Client: The target is a NADAR family protein from Rhodobacterales: MSTFKVWGKRFECAEQAMMYGKAHLFGDGKIAGEILKTDDPGRQKALGRKVRGFDEETWSAERVRIVAEVSLAKYEQNRGLRRKLLQTGERPLAEASPIDFIWGIGLDATNASQTPTDQWPGANLLGRVLMGVRDVMRDAHTNEIPAVEPTGIMKEGSS

The starting nanobody, numbered sequentially along its chain, is: QVQLVESGGGLVQAGDSLRLSCAASGRTSNVRTLGWFRQALGKEREFVAVIIMSIDYEYYTDSVKGRFTISRDNAKNTVYLQMNSLKPEDTAVYYCARRVARYDSSGTPYRTYRYWGQGTQVTVSS

Modelled complex:
Amino acid sequence: MSTFKVWGKRFECAEQAMMYGKAHLFGDGKIAGEILKTDDPGRQKALGRKVRGFDEETWSAERVRIVAEVSLAKYEQNRGLRRKLLQTGERPLAEASPIDFIWGIGLDATNASQTPTDQWPGANLLGRVLMGVRDVMRDAHTNEIPAVEPTGIMKEGSS
Amino acid sequence: QVQLVESGGGLVQAGDSLRLSCAASGRTSNVRTLGWFRQALGKEREFVAVIIMSIDYEYYTDSVKGRFTISRDNAKNTVYLQMNSLKPEDTAVYYCARRVARYDSSGTPYRTYRYWGQGTQVTVSS
């Protein structure tokens, strides 16, 4: 569980906040309200797929901003998660998912560890956001420099 | 080597605006973040605003959201902080800062460095 506040609202996890942000972007107050009532990330994601007024071009233009806002709030407000993020040092971060080619790398964790980063088939938008968040957290919390962990691949949503 | 020089500070009244500038000389590639920190008398330096270069996203500490705007002019290698609706609690020395990455021969980042300016005083009288 990783509760945090963003946009003047409390969220129980990053998925809830991201799907709420999607619903709000398209003006779907009904779906936005249903997302707030659901504590299951799978149902939150399913509700996000039902957002009315969805336009792919608008979503593609705004989704990185929304995920960055959520991620910055999450890691700013949760010291334990922030510590774990900073422990990755300067290693490339990746969302290992064999089916998600936008937010993930399009590979499972085993194949990712055997594949050079420039050959990953997915865009890894989540990893790219998290590496930016890591830089900000290091800059904002200069007295929190933990020991670096040996692995550089990190799956978002764990906890 | 990067040298950062802040300007634009001064003494103003509550409610006024100021625009801070930070000009950089030297190496300007591989910049990860461009930002502003501040330090009030007797307090630790605190984060104010940053641009995350890789995703072109601006992030602000809560106390300045809606009042301060960070921006940049890449041609002049300069970052700005527009400070509107200033309050006495904004009184501080303001520092610009950059985080710059170094890469190994395979293109993998292995270290970042933090560069600071000398600071510019902003004083907001009540």

Consultant: All structures and binding effects here are computational predictions, with no experimental measurements behind them.

Client: What does R32K/S54T/Y57M/R114K do to the starting design, our baseline?

Consultant: Predicted affinity is much lower. In the baseline, binder R32 forms salt bridges with target E90 and D135, R114 pairs with target D139, and Y57 lies against target R65, A68, E69 and L72. Lysine keeps the positive charges, yet this candidate has no reliable pose.

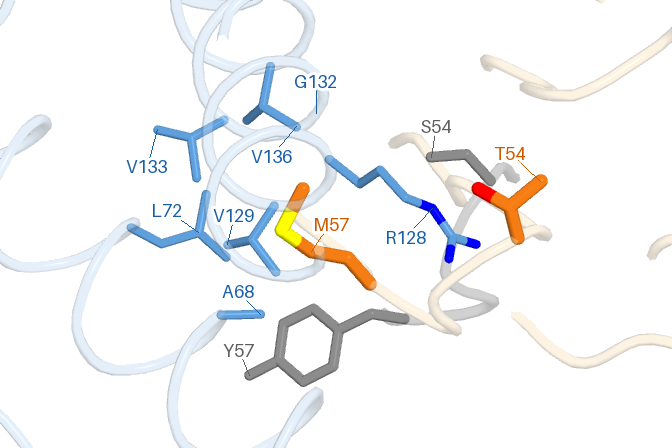
Y57M and S54T near target A68, L72, R128 and V136, with old side chains gray, new ones orange and target residues blue. In every panel, a dashed line is a polar contact in that particular model; the description keeps to bonds found in a majority of the models.

Client: How about Y57K/R114S?

Consultant: It is expected to hurt badly. The mutations remove Y57's ring, which hydrogen-bonds to target E69, and the charge facing target D139. No dependable pose emerges to show what replaces them.

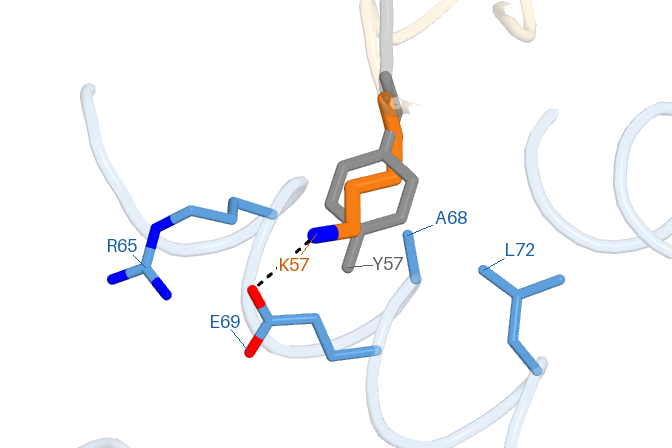
Y57K beside target R65, A68, E69 and L72.

Client: And Y57N/Y59R, both in CDR2?

Consultant: The modelled interaction gets weaker. Both tyrosines originally cover target L72. In a different pose, N57 rests on target V136 and R59 only grazes D139, so lost hydrophobic packing may be the cost.

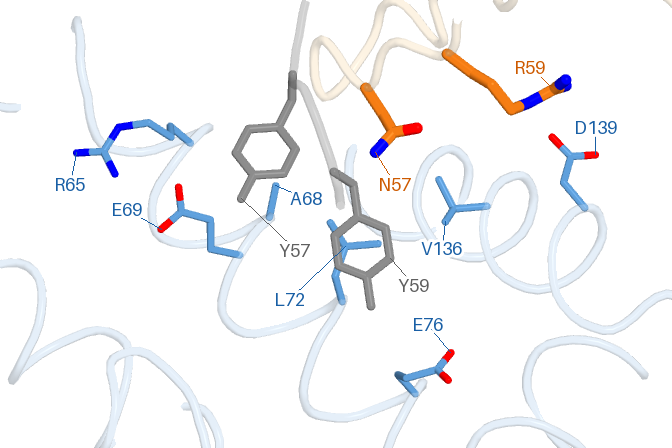
Y57N and Y59R with target E69, L72, V136 and D139.

Client: What happens with R32T/I55T/R99E/P109D?

Consultant: The predicted effect is strongly negative, with no trustworthy pose. Binder R32 and R99 normally pair with the target's acidic E90, D135 and D139, so trading positive charge for negative plausibly brings repulsion. I55T also puts a polar group where isoleucine meets target V64.

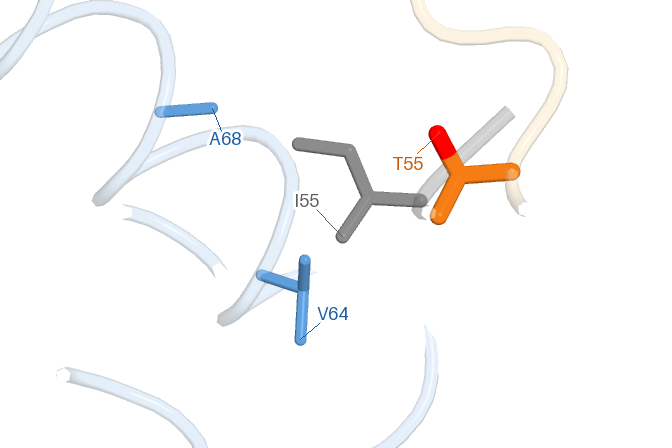
I55T near target V64 and A68, overlaid on the baseline pose.

Client: What about R32K/R114S?

Consultant: This is predicted to diminish binding sharply, and the placement is uncertain. Serine cannot keep R114's salt bridge to target D139, and lysine may not span target E90 and D135 as arginine's broad tip does.

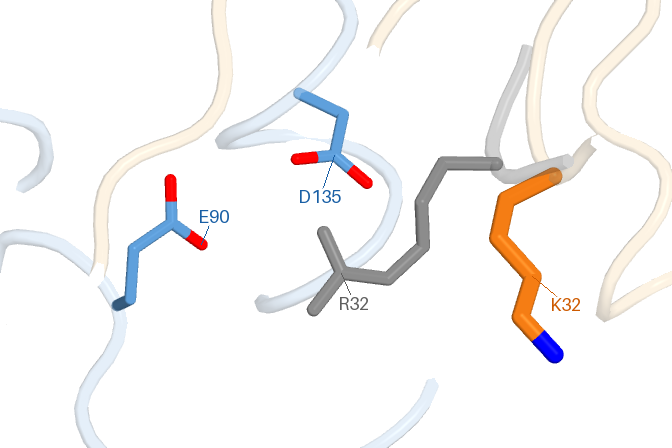
R32K with target E90 and D135, overlaid on the baseline pose.

Client: How does R32P/V50L/Y57D/R111K fare?

Consultant: Predicted affinity falls far, with no credible pose. Proline removes R32's salt bridges, aspartate brings a like charge near target E69, and leucine adds bulk where V50 already meets target V136. Any could contribute.

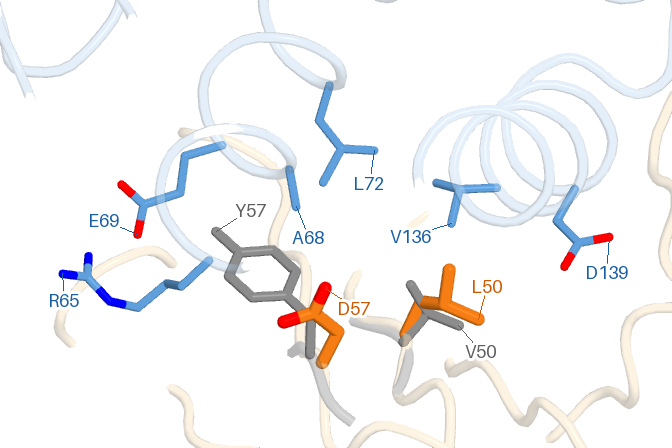
Y57D and V50L near target R65, E69, L72 and V136, overlaid on the baseline pose.

Client: And R99K/P109A in CDR3?

Consultant: The modelled interaction gets much weaker, and no pose is convincing. Binder P109 only brushes target E90, whereas R99 lies along D135 and R138 and pairs with D139. Arginine's shape may matter here, although proline could also be holding the loop.

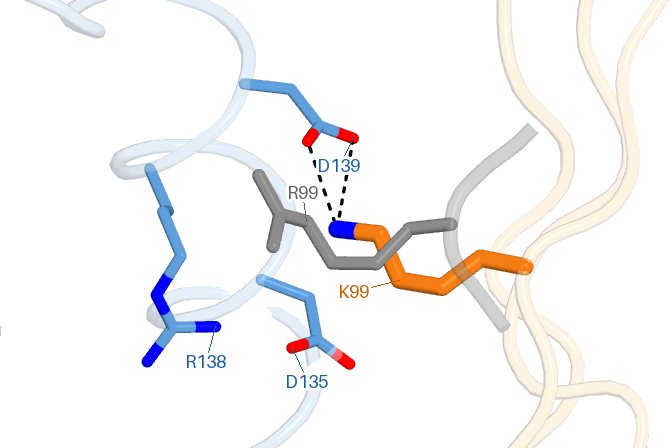
R99K among target D135, R138 and D139.

Client: What of T33Y/Y59E?

Consultant: Expect it to hurt greatly. A bulky ring replaces the small T33 that hydrogen-bonds to target D139, and an acid replaces Y59 against the hydrophobic target L72 and V136. Without a settled pose, crowding and a buried charge remain guesses.

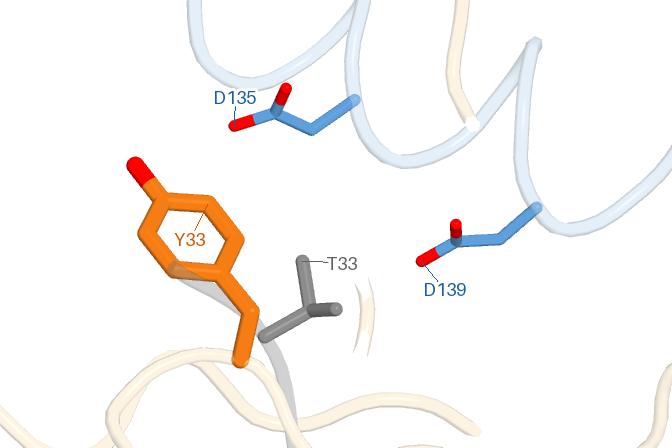
T33Y near target D135 and D139, overlaid on the baseline pose.

Client: What comes of Y57R/R99Y/P109A/R114Y?

Consultant: Predicted affinity is far lower. In a shifted pose, R57 pairs with target E69 but sits near the like-charged R65. Y99 and Y114 hydrogen-bond to target E90 and D139 respectively, apparently a poor exchange for the arginines' salt bridges to D139.

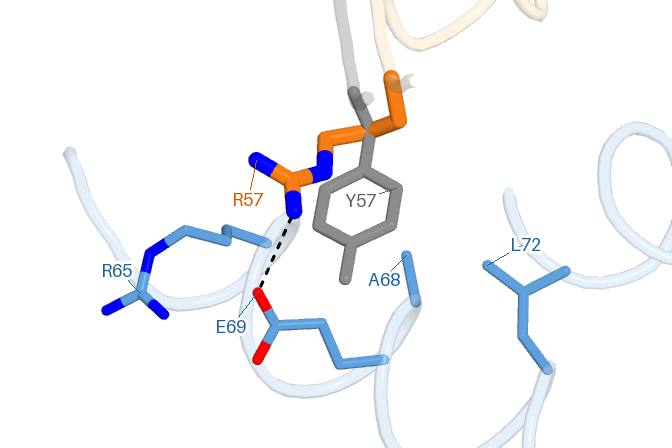
Y57R with target R65, A68, E69 and L72.

Client: And R32K/Y59K/Y110L/T112E?

Consultant: The predicted effect is heavily negative. K32 keeps the salt bridge to target D135 but loses E90, and K59 gives up the packing on target L72 and V136. E112 pairs with target R138, but the neighbouring E90 and D135 probably repel it.

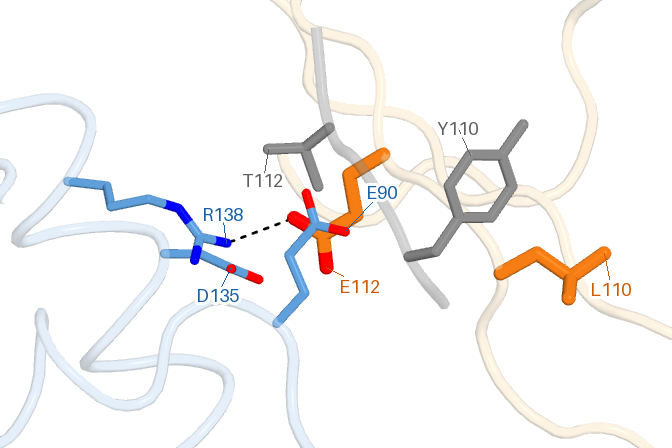
T112E and Y110L near target E90, D135 and R138.

Client: How does R32K/Y57F/T112S/Y113E compare?

Consultant: It is predicted to diminish binding severely. Phenylalanine lacks Y57's hydroxyl for target E69, and Y113 has no stable target contact to lose. With no reliable pose the cause is unclear, though R32K recurs in strongly disfavored candidates.

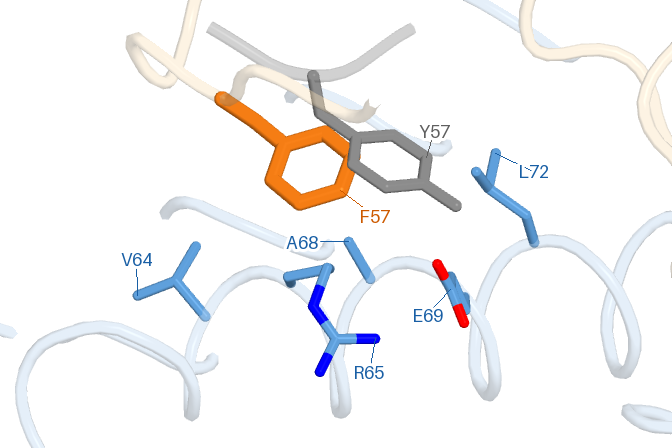
Y57F beside target R65, A68, E69 and L72.

Client: What about V50Y/I55V/Y110D/R111L?

Consultant: The modelled interaction weakens greatly, leaving the placement unresolved. Tyrosine may be too large against target V136, and valine offers less surface to V64. The CDR3 mutations also make the loop more negative near target E90.

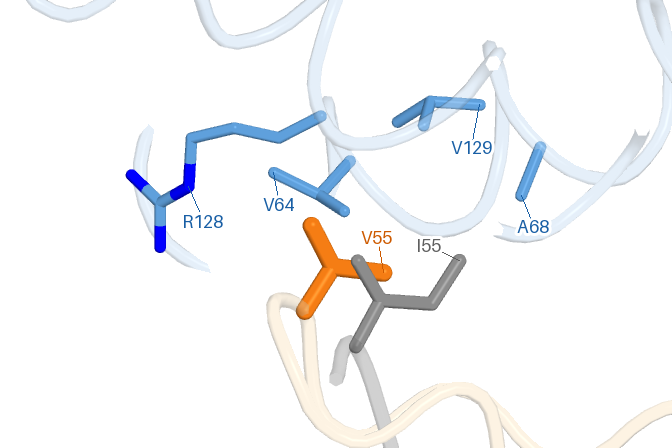
I55V near target V64, A68, R128 and V129.

Client: And Y57V/S106N/Y110V/T112S?

Consultant: Predicted affinity is higher, so this becomes the baseline. V57 still packs against target R65 and A68 while giving up E69 and L72, so the tyrosine is dispensable in this combination. S112 keeps the hydrogen bond to target E90, N106 skims T117 and D118, and V110 has no lasting contact. These contacts do not clearly explain the gain.

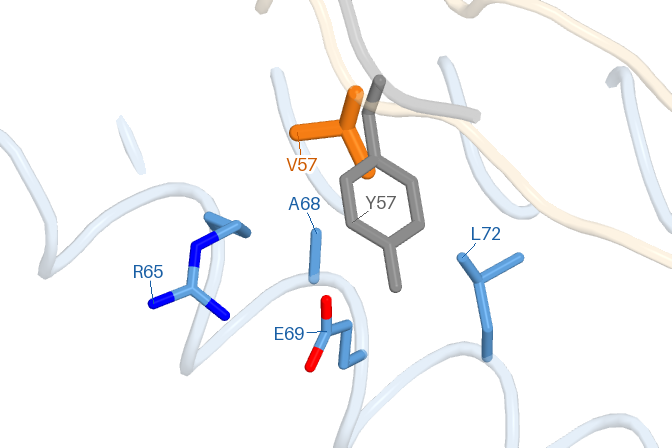
Y57V with target R65, A68, E69 and L72.

Client: What does S54D/S112A do on top of that?

Consultant: It is predicted to boost binding, and is carried forward as the baseline. Where S54 hardly reaches target R128, D54 forms a salt bridge and a backbone hydrogen bond. Binder E58 also pairs with target R65, and R99 with D135. Alanine loses the hydrogen bond to target E90, so the new charge pairs are a likely explanation, though neither mutation is seen alone.

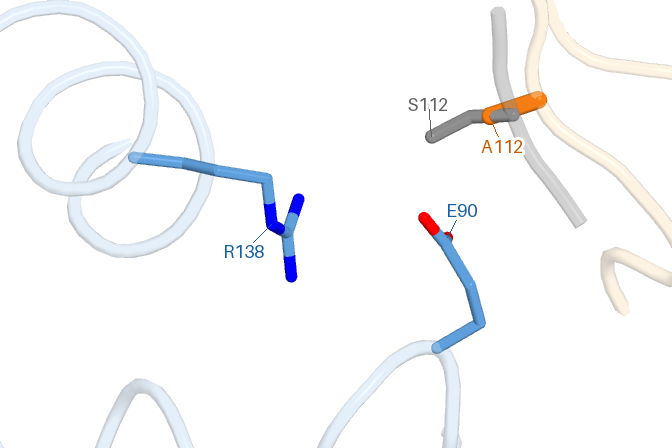
S112A near target E90 and R138.

Client: How about R32Q/I55V/E58W/S105R?

Consultant: The predicted effect is strongly negative. Q32 and W58 lose the salt bridges to target E90, D135 and R65, and R105 finds no partner. As the pose shifts, V55 keeps target V64 and V129 but leaves R128, and D54 loses its backbone hydrogen bond there.

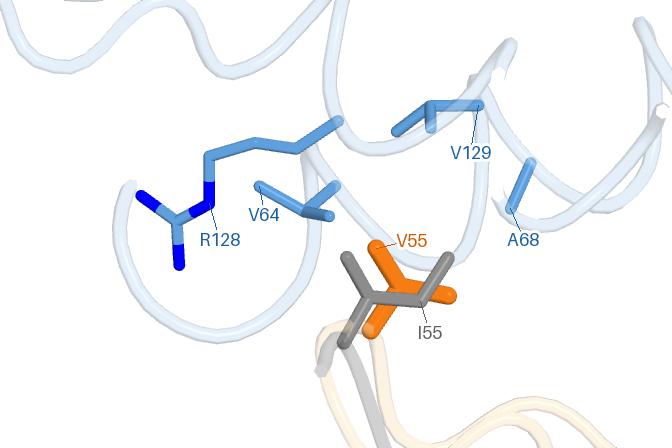
I55V among target V64, A68, R128 and V129.

Client: And Y59M/R114H?

Consultant: That is expected to hurt. M59 moves off target V136 toward A68 and E69 while keeping L72, and H114 scarcely reaches D139. The shifted pose also breaks binder E58's salt bridge to target R65, which may add to the cost.

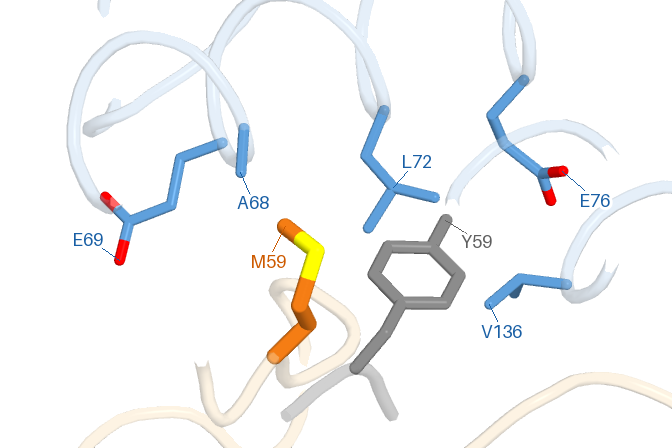
Y59M with target A68, E69, L72 and V136.

Client: What happens with T33K/D56S/Y59F/A112D?

Consultant: Predicted affinity drops steeply. K33 gains salt bridges to target D135 and D139, and F59 packs broadly around L72 and V136. However, the pose shifts, binder R32 loses its salt bridges, and S56 lacks D56's backbone hydrogen bond to target R65. D112 makes no stable contact. The losses seem to outweigh the gains.

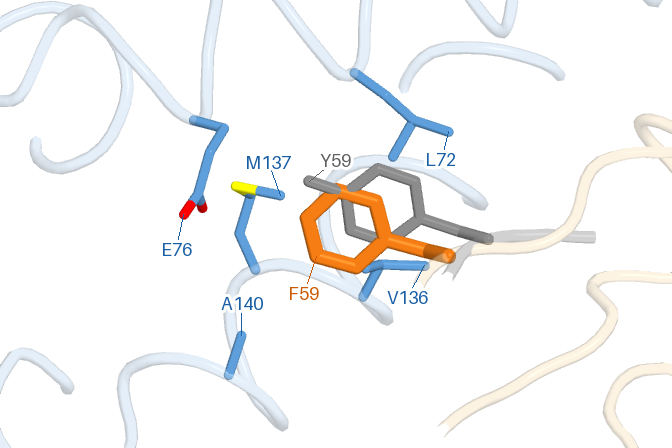
Y59F among target L72, E76, V136 and M137.

Client: And Y59A/S105D/N106L/R114L?

Consultant: Predicted affinity is about unchanged, so the baseline stays. A59 gives up most of the tyrosine's packing, L114 rests on target D139 without a salt bridge, and D105 and L106 make no steady contact. In the shifted pose, binder F47 reaches target V136, perhaps compensating.

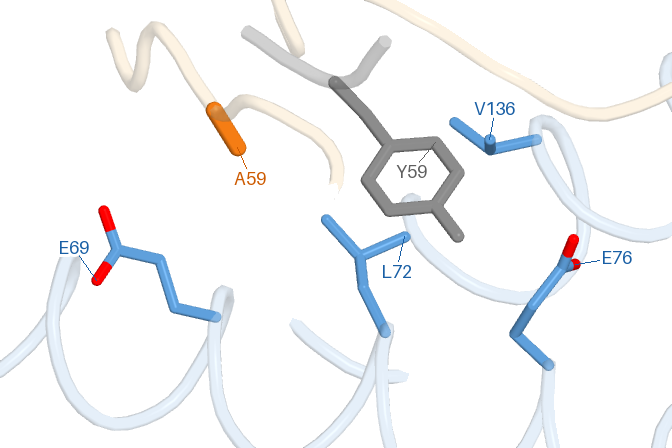
Y59A near target E69, L72, E76 and V136.

Client: Which design comes out best, and what does this target want?

Consultant: The best carries S54D/Y57V/S106N/Y110V/T112A, with a confident modelled interface and much higher predicted affinity than the start: QVQLVESGGGLVQAGDSLRLSCAASGRTSNVRTLGWFRQALGKEREFVAVIIMDIDVEYYTDSVKGRFTISRDNAKNTVYLQMNSLKPEDTAVYYCARRVARYDSNGTPVRAYRYWGQGTQVTVSS

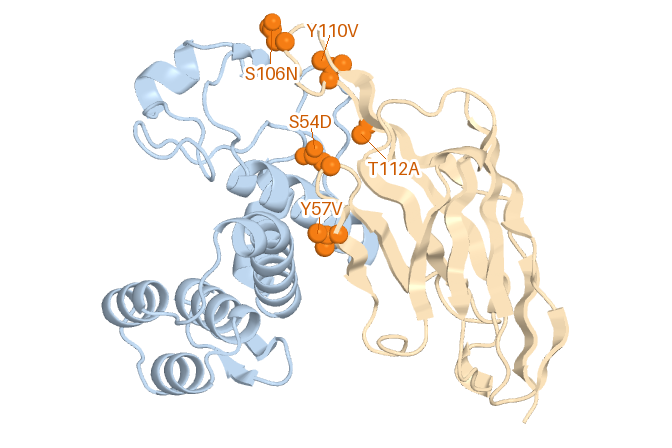
The final complex, with the target pale blue, the binder pale orange and side chains that differ from the start as orange spheres.

The predictions favor arginines at binder positions 32 and 99, facing the target's acidic E90, D135 and D139. Every candidate replacing either fares much worse, even with lysine, though always alongside other mutations. In CDR2 they favor acids, with D54 facing target R128 and E58 facing R65.

Between these charges, the models favor hydrophobic packing: binder V50 and I52 on target V136, I55 on V64 and V129, a compact V57 on A68, and framework F37 and F47 around D139 and A140. Binder Y59 and R114 make useful-looking contacts, but can be replaced in one combination without a predicted loss.

The predictions argue against acids at binder positions 99 and 112, near the target's acidic patch, against extra bulk at 33 and 50, and against charged side chains at 57 and 59. Since mutations always come in groups, these preferences remain inferences.